Student: The target is a response regulator transcription factor from Pseudomonas, or perhaps one domain of it. Such proteins typically switch state when a partner kinase phosphorylates them. The binder is an antibody Fv. Here are the two sequences, numbered sequentially along each chain.
Target sequence: MPIPTPLIAVVDDDDALLASIDSLLRSVGYEAQLFACAEDFLASENVDRTDCLMTDIHMMPGISGLELQNELANRGYKFPVIFMTAHAEVSVRNQAIDRGAIGFLVKPFNGQAILDCVEDALTRSNKNTGGNA
Starting design, VH and VL: VH: EVQLVESGGGLVQPGGSLRLSCAASGYSIIKAPIHWVRQAPGKGLEWVGMILAGGSIKRFNPNFKDRFTISADTSKNTAYLQMNSLRAEDTAVYYCATRAPKKNGLGYWGQGTLVTVSS VL: DIQMTQSPSSLSASVGDRVTITCKSSQSITLKKSKKNALAWYQQKPGKAPKLLIYWANKLQSGVPSRFSGSGSGTDFTLTISSLQPEDFATYYCQQLYSDHWTFGQGTKVEIK

This is the structural model for those sequences.
Amino acid sequence: MPIPTPLIAVVDDDDALLASIDSLLRSVGYEAQLFACAEDFLASENVDRTDCLMTDIHMMPGISGLELQNELANRGYKFPVIFMTAHAEVSVRNQAIDRGAIGFLVKPFNGQAILDCVEDALTRSNKNTGGNA
Amino acid sequence: EVQLVESGGGLVQPGGSLRLSCAASGYSIIKAPIHWVRQAPGKGLEWVGMILAGGSIKRFNPNFKDRFTISADTSKNTAYLQMNSLRAEDTAVYYCATRAPKKNGLGYWGQGTLVTVSS
Amino acid sequence: DIQMTQSPSSLSASVGDRVTITCKSSQSITLKKSKKNALAWYQQKPGKAPKLLIYWANKLQSGVPSRFSGSGSGTDFTLTISSLQPEDFATYYCQQLYSDHWTFGQGTKVEIK
């Protein structure tokens, strides 16, 4: 049975950022699926196959990244969620952590920060007890 | 083919209650929200609210706060609009609608169901 | 609450005319990152459900004739019908999809002259 390539879903309404993250993730052996909004991710055929979600917090119009995390949890999904934001507001960070977010990336971020965060998220999700790495 | 069919409209007295159904086919309501939009006779369109069928995400027009609720039953692929304390101004055709992927507009609409609030 | 105001409320036109309908929002509905405009246009004929014409302010819905076009950004938006056809006599609505409370314009009725 082949070892599956990790599938990273990326949700952000910035097309240029999506393209940059896609290129970066593929360069280190991940697969990426790109979505301009949370609703498009939820409608996709790939939610069940997602190994890690990277999502912007403040997406207008529609569902926020925090609402997306909550909806995925309500559906029983356990894959890690990494938030991306232009500003690290303490109340939003605390709310995301309370809901089990693995990572929090403040824009602008460099490629190594993205890769480190994704690798950490995937490592944590592979443990039977859900412990931190 | 995506189809939406409303039902449950009819004549009701002021102060009464009515539950509308929106039966969806051709897609799962867990994948895209169901919206309710109404239109009073001779008037324009008024958005009522929406539900994404996981149940954690609902939006409401504040004009209907506390009188209307939206729910869904994923096993029946059906959304519901519960209307309470009905008034004459609630007389309207009620539509359900949903969006297509990657489009921000409501691309799929039901035929509408008429609610008449009259003594 | 974002108010949407259409102009005119009605108009009379002949087949072949260029028709322009405007829609003004009480605040900007341009997305900060993507710069897309959260505006849709609908056509409605009597006794029928609305039909989506334009999404993201300027994108033509599948099956909609190319004589329809949308433009604008920020607070000011326009629907244009370049050469009016008999089947285009209808009521047209704009809608903002920017906020948590979606709102429609009051409608513009296009009538036969």
């Amino acid at each position: 049975m082949p070892i599956p390539t990790p599938l990273i879903a990326v949700v952000d309404d910035d097309d240029a950022l999506l393209a940059s993250i896609d290129s970066l993730l593929r360069s280190v052996g991940y697969e990426a699926q790109l979505f301009a909004c949370a609703e498009d991710f939820l409608a996709s055929e790939n939610v069940d196959r997602t190994d890690c979600l990277m999502t912007d917090i403040h997406m207008m119009p529609g569902i926020s990244g925090l609402e997306l995390q909550n909806e995925l949890a309500n559906r029983g999904y356990k894959f890690p969620v990494i938030f991306m934001t232009a500003h690290a507001e303490v109340s939003v960070r605390n709310q995301a952590i309370d809901r089990g977010a693995i990572g929090f990336l403040v824009k602008p971020f460099n490629g190594q920060a993205i890769l480190d965060c994704v690798e950490d998220a995937l490592t944590r999700s592979n443990k039977n007890t859900g412990g931190n790495a | 083919e995506v189809q939406l069919v409303e039902s449950g409209g009819g004549l009701v007295q002021p102060g009464g209650s009515l539950r509308l159904s929106c039966a969806a086919s051709g897609y799962s309501i867990i994948k895209a929200p169901i919206h309710w939009v109404r239109q009073a006779p001779g008037k324009g369109l008024e958005w009522v609210g929406m539900i994404l069928a996981g149940g954690s995400i609902k939006r409401f027009n504040p004009n209907f706060k506390d009188r209307f609720t939206i729910s869904a039953d994923t096993s029946k692929n059906t959304a519901y609009l519960q209307m309470n304390s009905l008034r004459a101004e609630d007389t309207a055709v009620y539509y359900c609608a949903t969006r297509a992927p990657k489009k921000n507009g409501l691309g799929y609409w039901g035929q509408g169901t008429l609610v008449t609030v009259s003594s | 609450d974002i108010q949407m105001t259409q102009s005119p409320s009605s108009l009379s036109a002949s087949v072949g005319d260029r028709v322009t309908i405007t829609c003004k929002s009480s605040q900007s509905i341009t997305l900060k990152k993507s710069k897309k405009n959260a505006l849709a246009w609908y056509q409605q004929k009597p006794g029928k459900a609305p039909k989506l014409l334009i999404y993201w302010a300027n994108k033509l819905q599948s099956g909609v004739p190319s004589r329809f076009s949308g433009s604008g950004s920020g607070t000011d938006f326009t629907l244009t019908i370049s050469s009016l056809q008999p089947e285009d006599f209808a009521t047209y609505y704009c809608q903002q999809l920017y906020s948590d409370h979606w709102t429609f314009g009051q409608g513009t009725k296009v009538e036969i002259k």
Where does the binder sit?

Tutor: On a largely acidic face. VH lies over two target helices, one carrying D40 and A43, the other E67, E71, N74 and R75. VL covers the M60-P61 loop and reaches toward D12, D13, D56 and K107. Nobody has made or tested any of these binders: the structures are computed, and so is every effect on binding.

Student: The first design pairs VH R99K with VL L31F. In the parent sequence, R99 in CDR-H3 forms a salt bridge with target D40, and L31 in CDR-L1 packs against target M60 and P61. Is the pair predicted to strengthen or weaken binding?

Tutor: To weaken it, by a large margin. The model no longer places the complex reliably, so new contacts can't be read. Lysine keeps the positive charge, so loss of charge can't be the explanation at 99. Phenylalanine may be too bulky at 31, but the pair doesn't show which mutation does the harm.

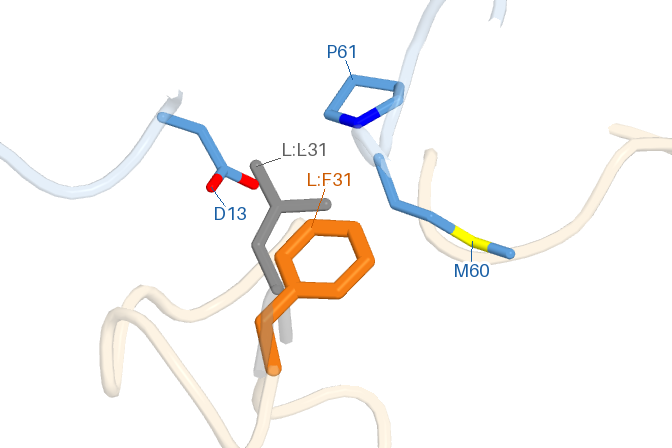
Close-up of VL L31F near target D13, M60 and P61, with the old side chain in gray, the new one in orange and the target's residues in blue. Dashes in these pictures mark polar contacts in a single prediction; the text goes by what most predictions agree on, which may be fewer bonds.

Student: So the parent sequence is unchanged. Next come VL L31M and VL K33S. L31 still packs on target M60 and P61, while K33, also in CDR-L1, forms salt bridges with target D12 and D56, packs on D13 and sits near the like-charged K107. Does this design bring stronger predicted binding than the parent?

Tutor: No, predicted binding weakens greatly, and again the pose is unreliable. Serine is short and uncharged, so it can't replace lysine's salt bridges to the aspartates. That is a plausible reason, though L31M changes at the same time.

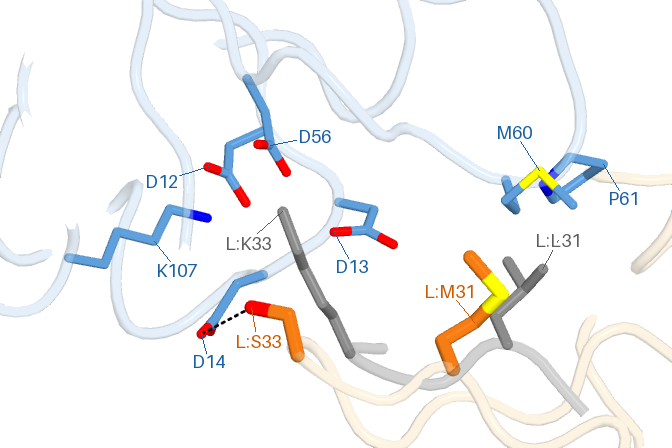
Close-up of VL K33S and L31M, with target D12, D13, D14, D56, M60, P61 and K107.

Student: Now K33 changes alone, to tryptophan: VL K33W. With this mutation, would the binder be expected to hold the target more firmly?

Tutor: No, far less firmly. No trustworthy arrangement emerges, but here the effect belongs to one mutation. Tryptophan is large and uncharged, and it probably suits this aspartate-rich pocket poorly where lysine could pair with it.

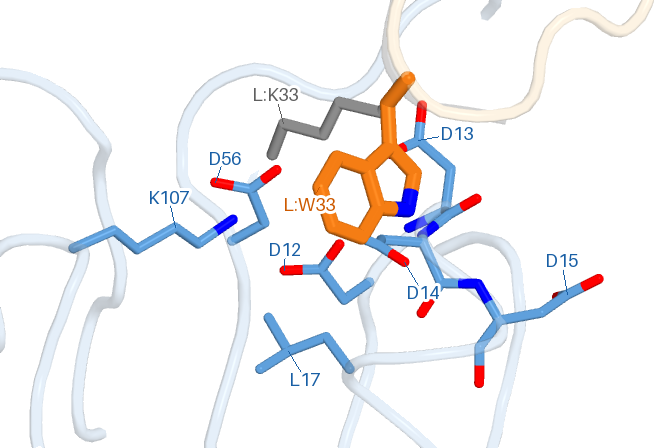
Close-up of VL K33W, laid onto the earlier design's pose, with target D12, D13, D14, D15, L17, D56 and K107.

Student: The parent still stands. This design has VH I57V and VL L97A. I57, in CDR-H2, packs on target I63, E67 and E71; L97, in CDR-L3, only grazes P61. Stronger or weaker?

Tutor: Neither; predicted binding stays about the same, so the parent is kept. V57 packs only on E67, and A97 still just grazes P61. Neighbouring VH S56 gains packing on target N70 and E71, which may offset what the smaller valine gives up.

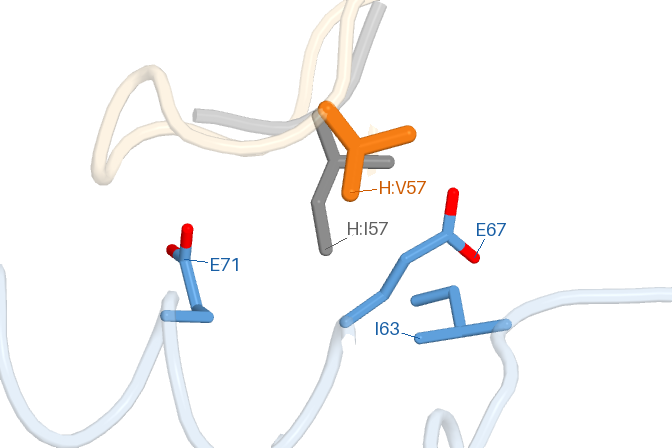
Close-up of VH I57V with target I63, E67 and E71.

Student: Next are VH S56G and VL A38S. S56 in CDR-H2 hydrogen-bonds to target E71 and N74, while A38 in CDR-L1 has no steady target contact. Does the design outdo the parent?

Tutor: No, the prediction is much weaker binding, without a dependable pose. Glycine has no side chain to make the serine's hydrogen bonds, which likely hurts. A38S can't be cleared, since it was never tried alone.

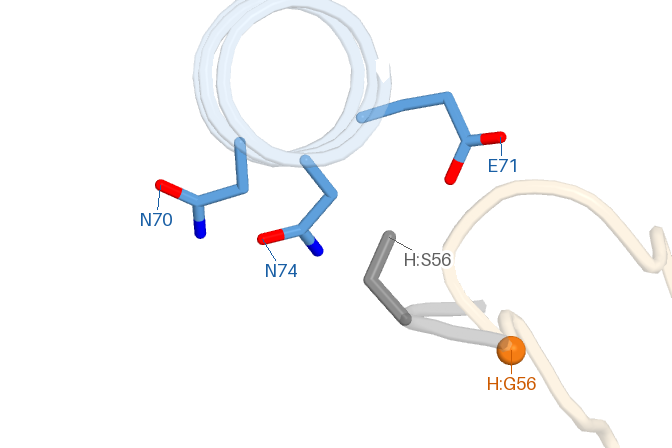
Close-up of VH S56G with target N70, E71 and N74.

Student: VH G55K comes by itself. G55, in CDR-H2, makes only slight contact with target E71. Would lysine there make the predicted grip firmer?

Tutor: No, much less firm, and the complex is not placed with confidence. A positive charge near a glutamate sounds helpful, so charge doesn't explain this. Lysine's bulk in place of glycine may be the trouble, but the contacts don't settle it.

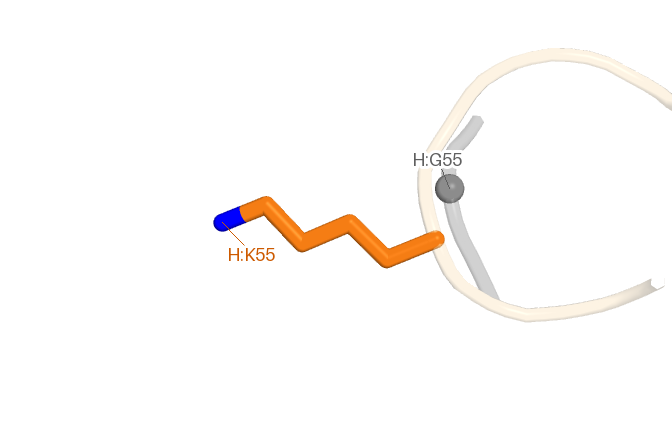
Close-up of VH G55K, with no target residue close enough to be drawn.

Student: The same glycine becomes acidic in VH G55D, joined by VL Y98S. Y98 in CDR-L3 packs on target M60. Is this pair predicted to strengthen or weaken binding?

Tutor: To weaken it severely, again with no reliable pose. Aspartate puts a negative charge near target E71, and serine lacks the aromatic ring that covered M60. Either could contribute; the design can't separate them.

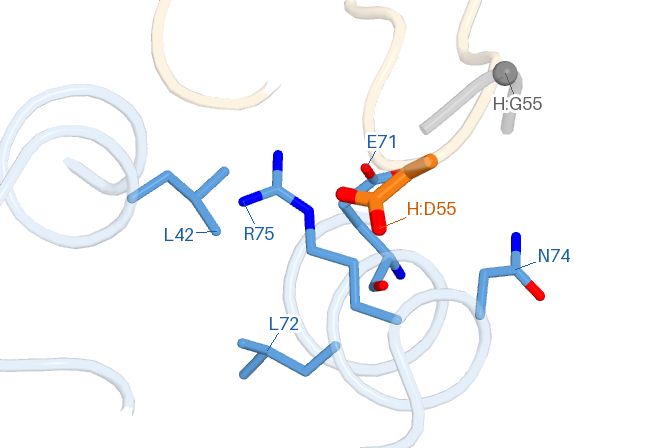
Close-up of VH G55D, laid onto the earlier design's pose, with target L42, E71, L72, N74 and R75.

Student: I57V returns, now with VH I30L. I30, in CDR-H1, makes a backbone hydrogen bond to target R75, and I57 packs on I63, E67 and E71. Does this beat the parent?

Tutor: Yes, stronger binding is predicted, and both mutations carry forward. L30 keeps its backbone bond and also packs on R75. V57 again touches only E67, but VH L52 now packs on target L42 and I63, and VH K31 hydrogen-bonds to the backbone of S44. The added packing may explain the gain. I57V made no clear difference beside L97A, so I30L may matter more, but it was never isolated.

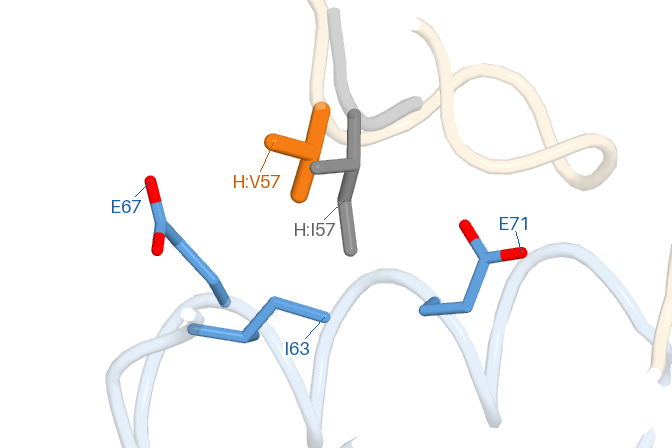
Close-up of VH I57V with target I63, E67 and E71.

Student: From that new parent, the mutations are VH G107A and VL Y98W. G107, in CDR-H3, has no steady target contact; Y98 packs on M60. Is a firmer hold expected?

Tutor: Yes, firmer, and both are kept. W98 still packs on M60, and A107 still touches nothing steadily. Tryptophan's larger aromatic surface suits a hydrophobic neighbour like methionine, so it is the likelier contributor, though G107A came along with it.

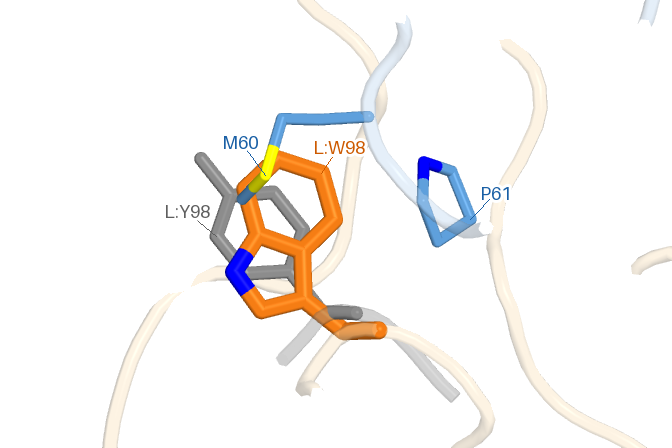
Close-up of VL Y98W with target M60 and P61.

Student: Next, VH S56N and VH R99E. In this parent, S56 packs on target N70 and E71 and hydrogen-bonds to E71 through both its backbone and its side chain. R99 still has its salt bridge with D40. Stronger or weaker?

Tutor: Much weaker, by prediction, and the pose is lost. R99E reverses the charge, setting a glutamate against target D40, where repulsion is likely. The larger asparagine may also disturb the contacts at 56, but its share is unknown.

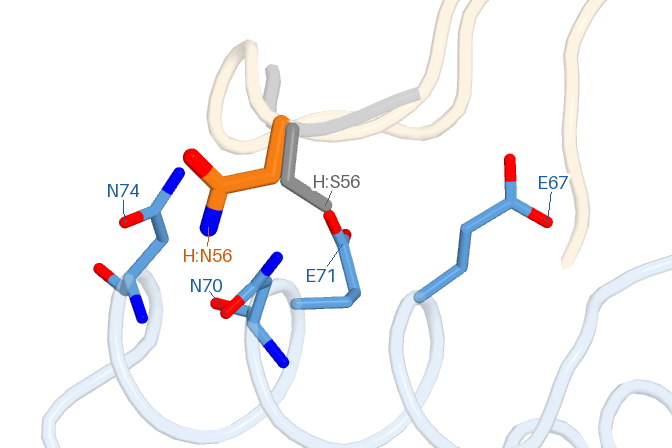
Close-up of VH S56N, laid onto the earlier design's pose, with target E67, N70, E71 and N74.

Student: R99 changes again, in VH R99M with VL L97I. The arginine pairs with D40, and L97 just grazes P61. Does this one surpass the parent?

Tutor: No, predicted binding weakens, though less drastically. This time the pose can be read: M99 has no steady target contact, while I97 grazes P61 as before. Losing the charge pair with D40 is the likeliest reason.

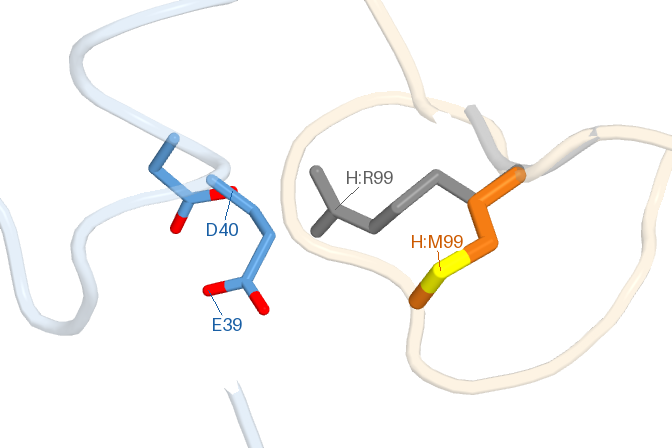
Close-up of VH R99M with target E39 and D40.

Student: Then VH R59F and VL L31Y. R59, in CDR-H2, forms a salt bridge with target E67 and hydrogen-bonds to the backbone of G62. L31 now packs on P61 alone. Would the binder hold on better?

Tutor: No, far worse is the prediction, with no dependable pose. Phenylalanine has no charge to pair with E67, which is probably costly. Tyrosine at 31 is also bulkier than leucine, so the blame can't be divided.

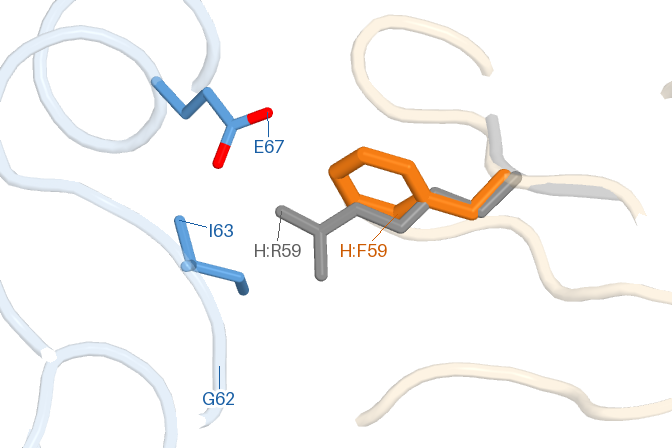
Close-up of VH R59F, laid onto the earlier design's pose, with target G62, I63 and E67.

Student: Position 31 goes the other way in VL L31G, alongside VL K36R. L31 packs on P61; K36, in CDR-L1, has no steady target contact. Is predicted binding stronger or weaker?

Tutor: Stronger, and both mutations join the parent. G31 touches nothing steadily, but VL A38 and W98 now pack on P61, and R36 lightly meets target A36. A smaller residue at 31 may give those neighbours room. There are losses too: VH K31's salt bridge with target E45 and S56's packing on E71. The two mutations' shares remain unknown.

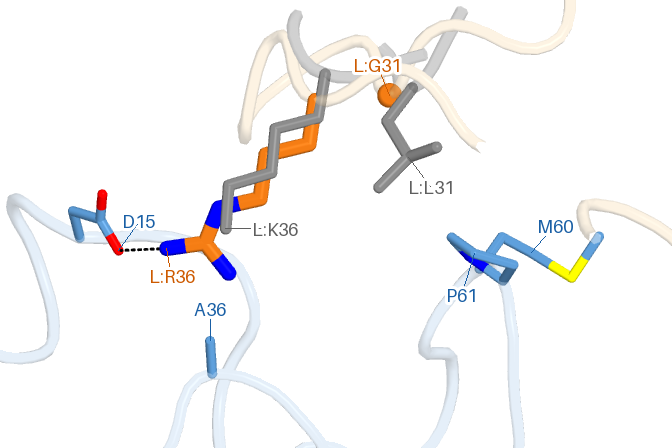
Close-up of VL L31G and K36R with target D15, A36, M60 and P61.

Student: From there, VH K31N and VH G54S. K31, in CDR-H1, packs on target A43 and hydrogen-bonds to the backbone of S44. G54, in CDR-H2, makes backbone hydrogen bonds to E71 and N74. Does this improve on the parent?

Tutor: No, weaker binding is predicted. N31 still packs on A43 but hydrogen-bonds to the backbone of L42 instead. S54 adds a side-chain bond to E71 but loses N74. Nearby, A53 gains a backbone bond to R75, while L52 loses I63 and S56 loses two of its hydrogen bonds to E71. Those losses may outweigh the gains, whichever mutation causes them.

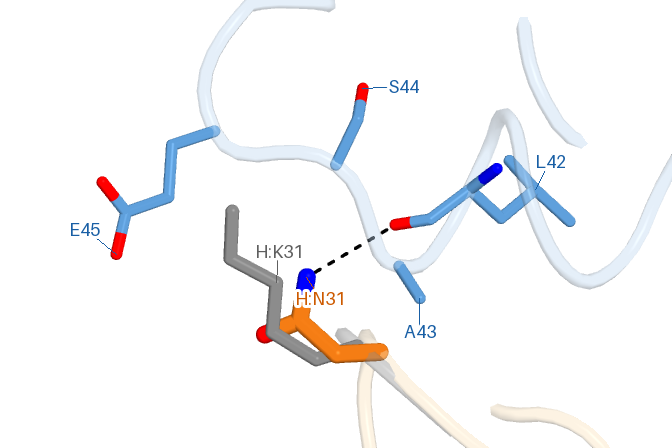
Close-up of VH K31N with target L42, A43, S44 and E45.

Student: VH I34T is a single mutation in CDR-H1, at a residue without steady target contact. Would it tighten the predicted hold?

Tutor: Yes, it would, and T34 is carried forward. Threonine makes no steady target contact either, so the interface doesn't explain the gain. An indirect effect within VH is possible, but nothing here shows one.

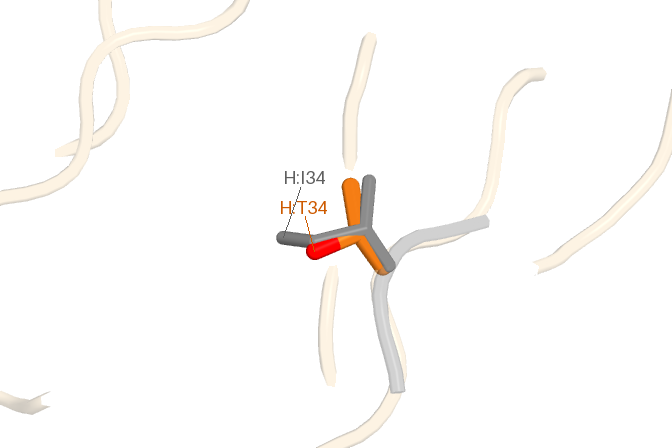
Close-up of VH I34T, with no target residue close enough to be drawn.

Student: On that parent, VH G54D and VL K33T. G54 still makes backbone hydrogen bonds to E71 and N74; K33 is now listed only as sitting near the like-charged K107. Stronger or weaker?

Tutor: Much weaker, by prediction, with no reliable pose. Aspartate at 54 brings a negative charge close to target E71, a likely source of repulsion. Removing K33's charge might have seemed harmless beside K107, but the pair can't tell us whether it was.

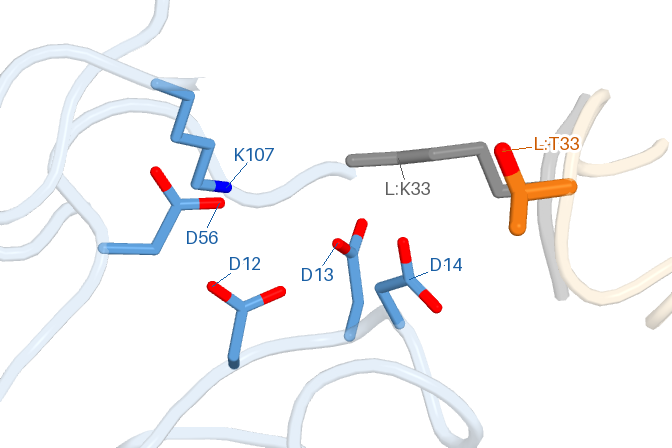
Close-up of VL K33T, laid onto the earlier design's pose, with target D12, D13, D14, D56 and K107.

Student: Which design finishes best?

Tutor: The one completed by I34T. It carries VH I30L, I34T, I57V and G107A, and VL L31G, K36R and Y98W, and its predicted binding is far stronger than the start's.
Final design, VH and VL: VH: EVQLVESGGGLVQPGGSLRLSCAASGYSILKAPTHWVRQAPGKGLEWVGMILAGGSVKRFNPNFKDRFTISADTSKNTAYLQMNSLRAEDTAVYYCATRAPKKNGLAYWGQGTLVTVSS VL: DIQMTQSPSSLSASVGDRVTITCKSSQSITGKKSKRNALAWYQQKPGKAPKLLIYWANKLQSGVPSRFSGSGSGTDFTLTISSLQPEDFATYYCQQLWSDHWTFGQGTKVEIK

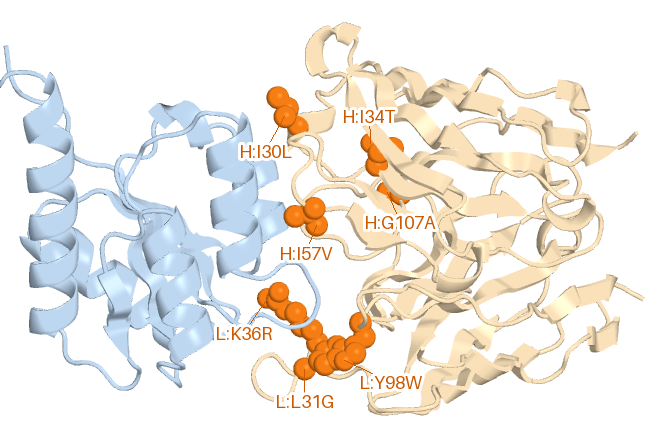
The whole final complex, target in pale blue and binder in pale orange, with side chains that differ from the start shown as orange spheres.

Student: What does this target want from a binder?

Tutor: The predictions favor positive side chains facing its acidic patches. On VH, keep R99 for D40 and R59 for E67: lysine, glutamate and methionine at 99, and phenylalanine at 59, all came with losses, though always beside another mutation. On VL, keep K33; tryptophan fails there even alone, and serine and threonine appear only in losing pairs. R36 forms a salt bridge with D15 in the final model.

CDR-H2 needs compact residues against E71. S56 offers small, polar hydrogen bonding, and G54 and G55 appear best left as glycine. Lysine at 55 fails alone; the aspartates at 54 and 55 fail in pairs, so avoid adding negative charge there. Valine at 57 is sufficient, while L30 and L52 supply hydrophobic packing.

Around M60 and P61, the predictions favor a broad aromatic at VL 98 and a small residue at VL 31, where phenylalanine, methionine and tyrosine all sat in losing pairs. Finally, T34 is a reminder that a residue without target contact can still matter, for reasons the contacts don't reveal.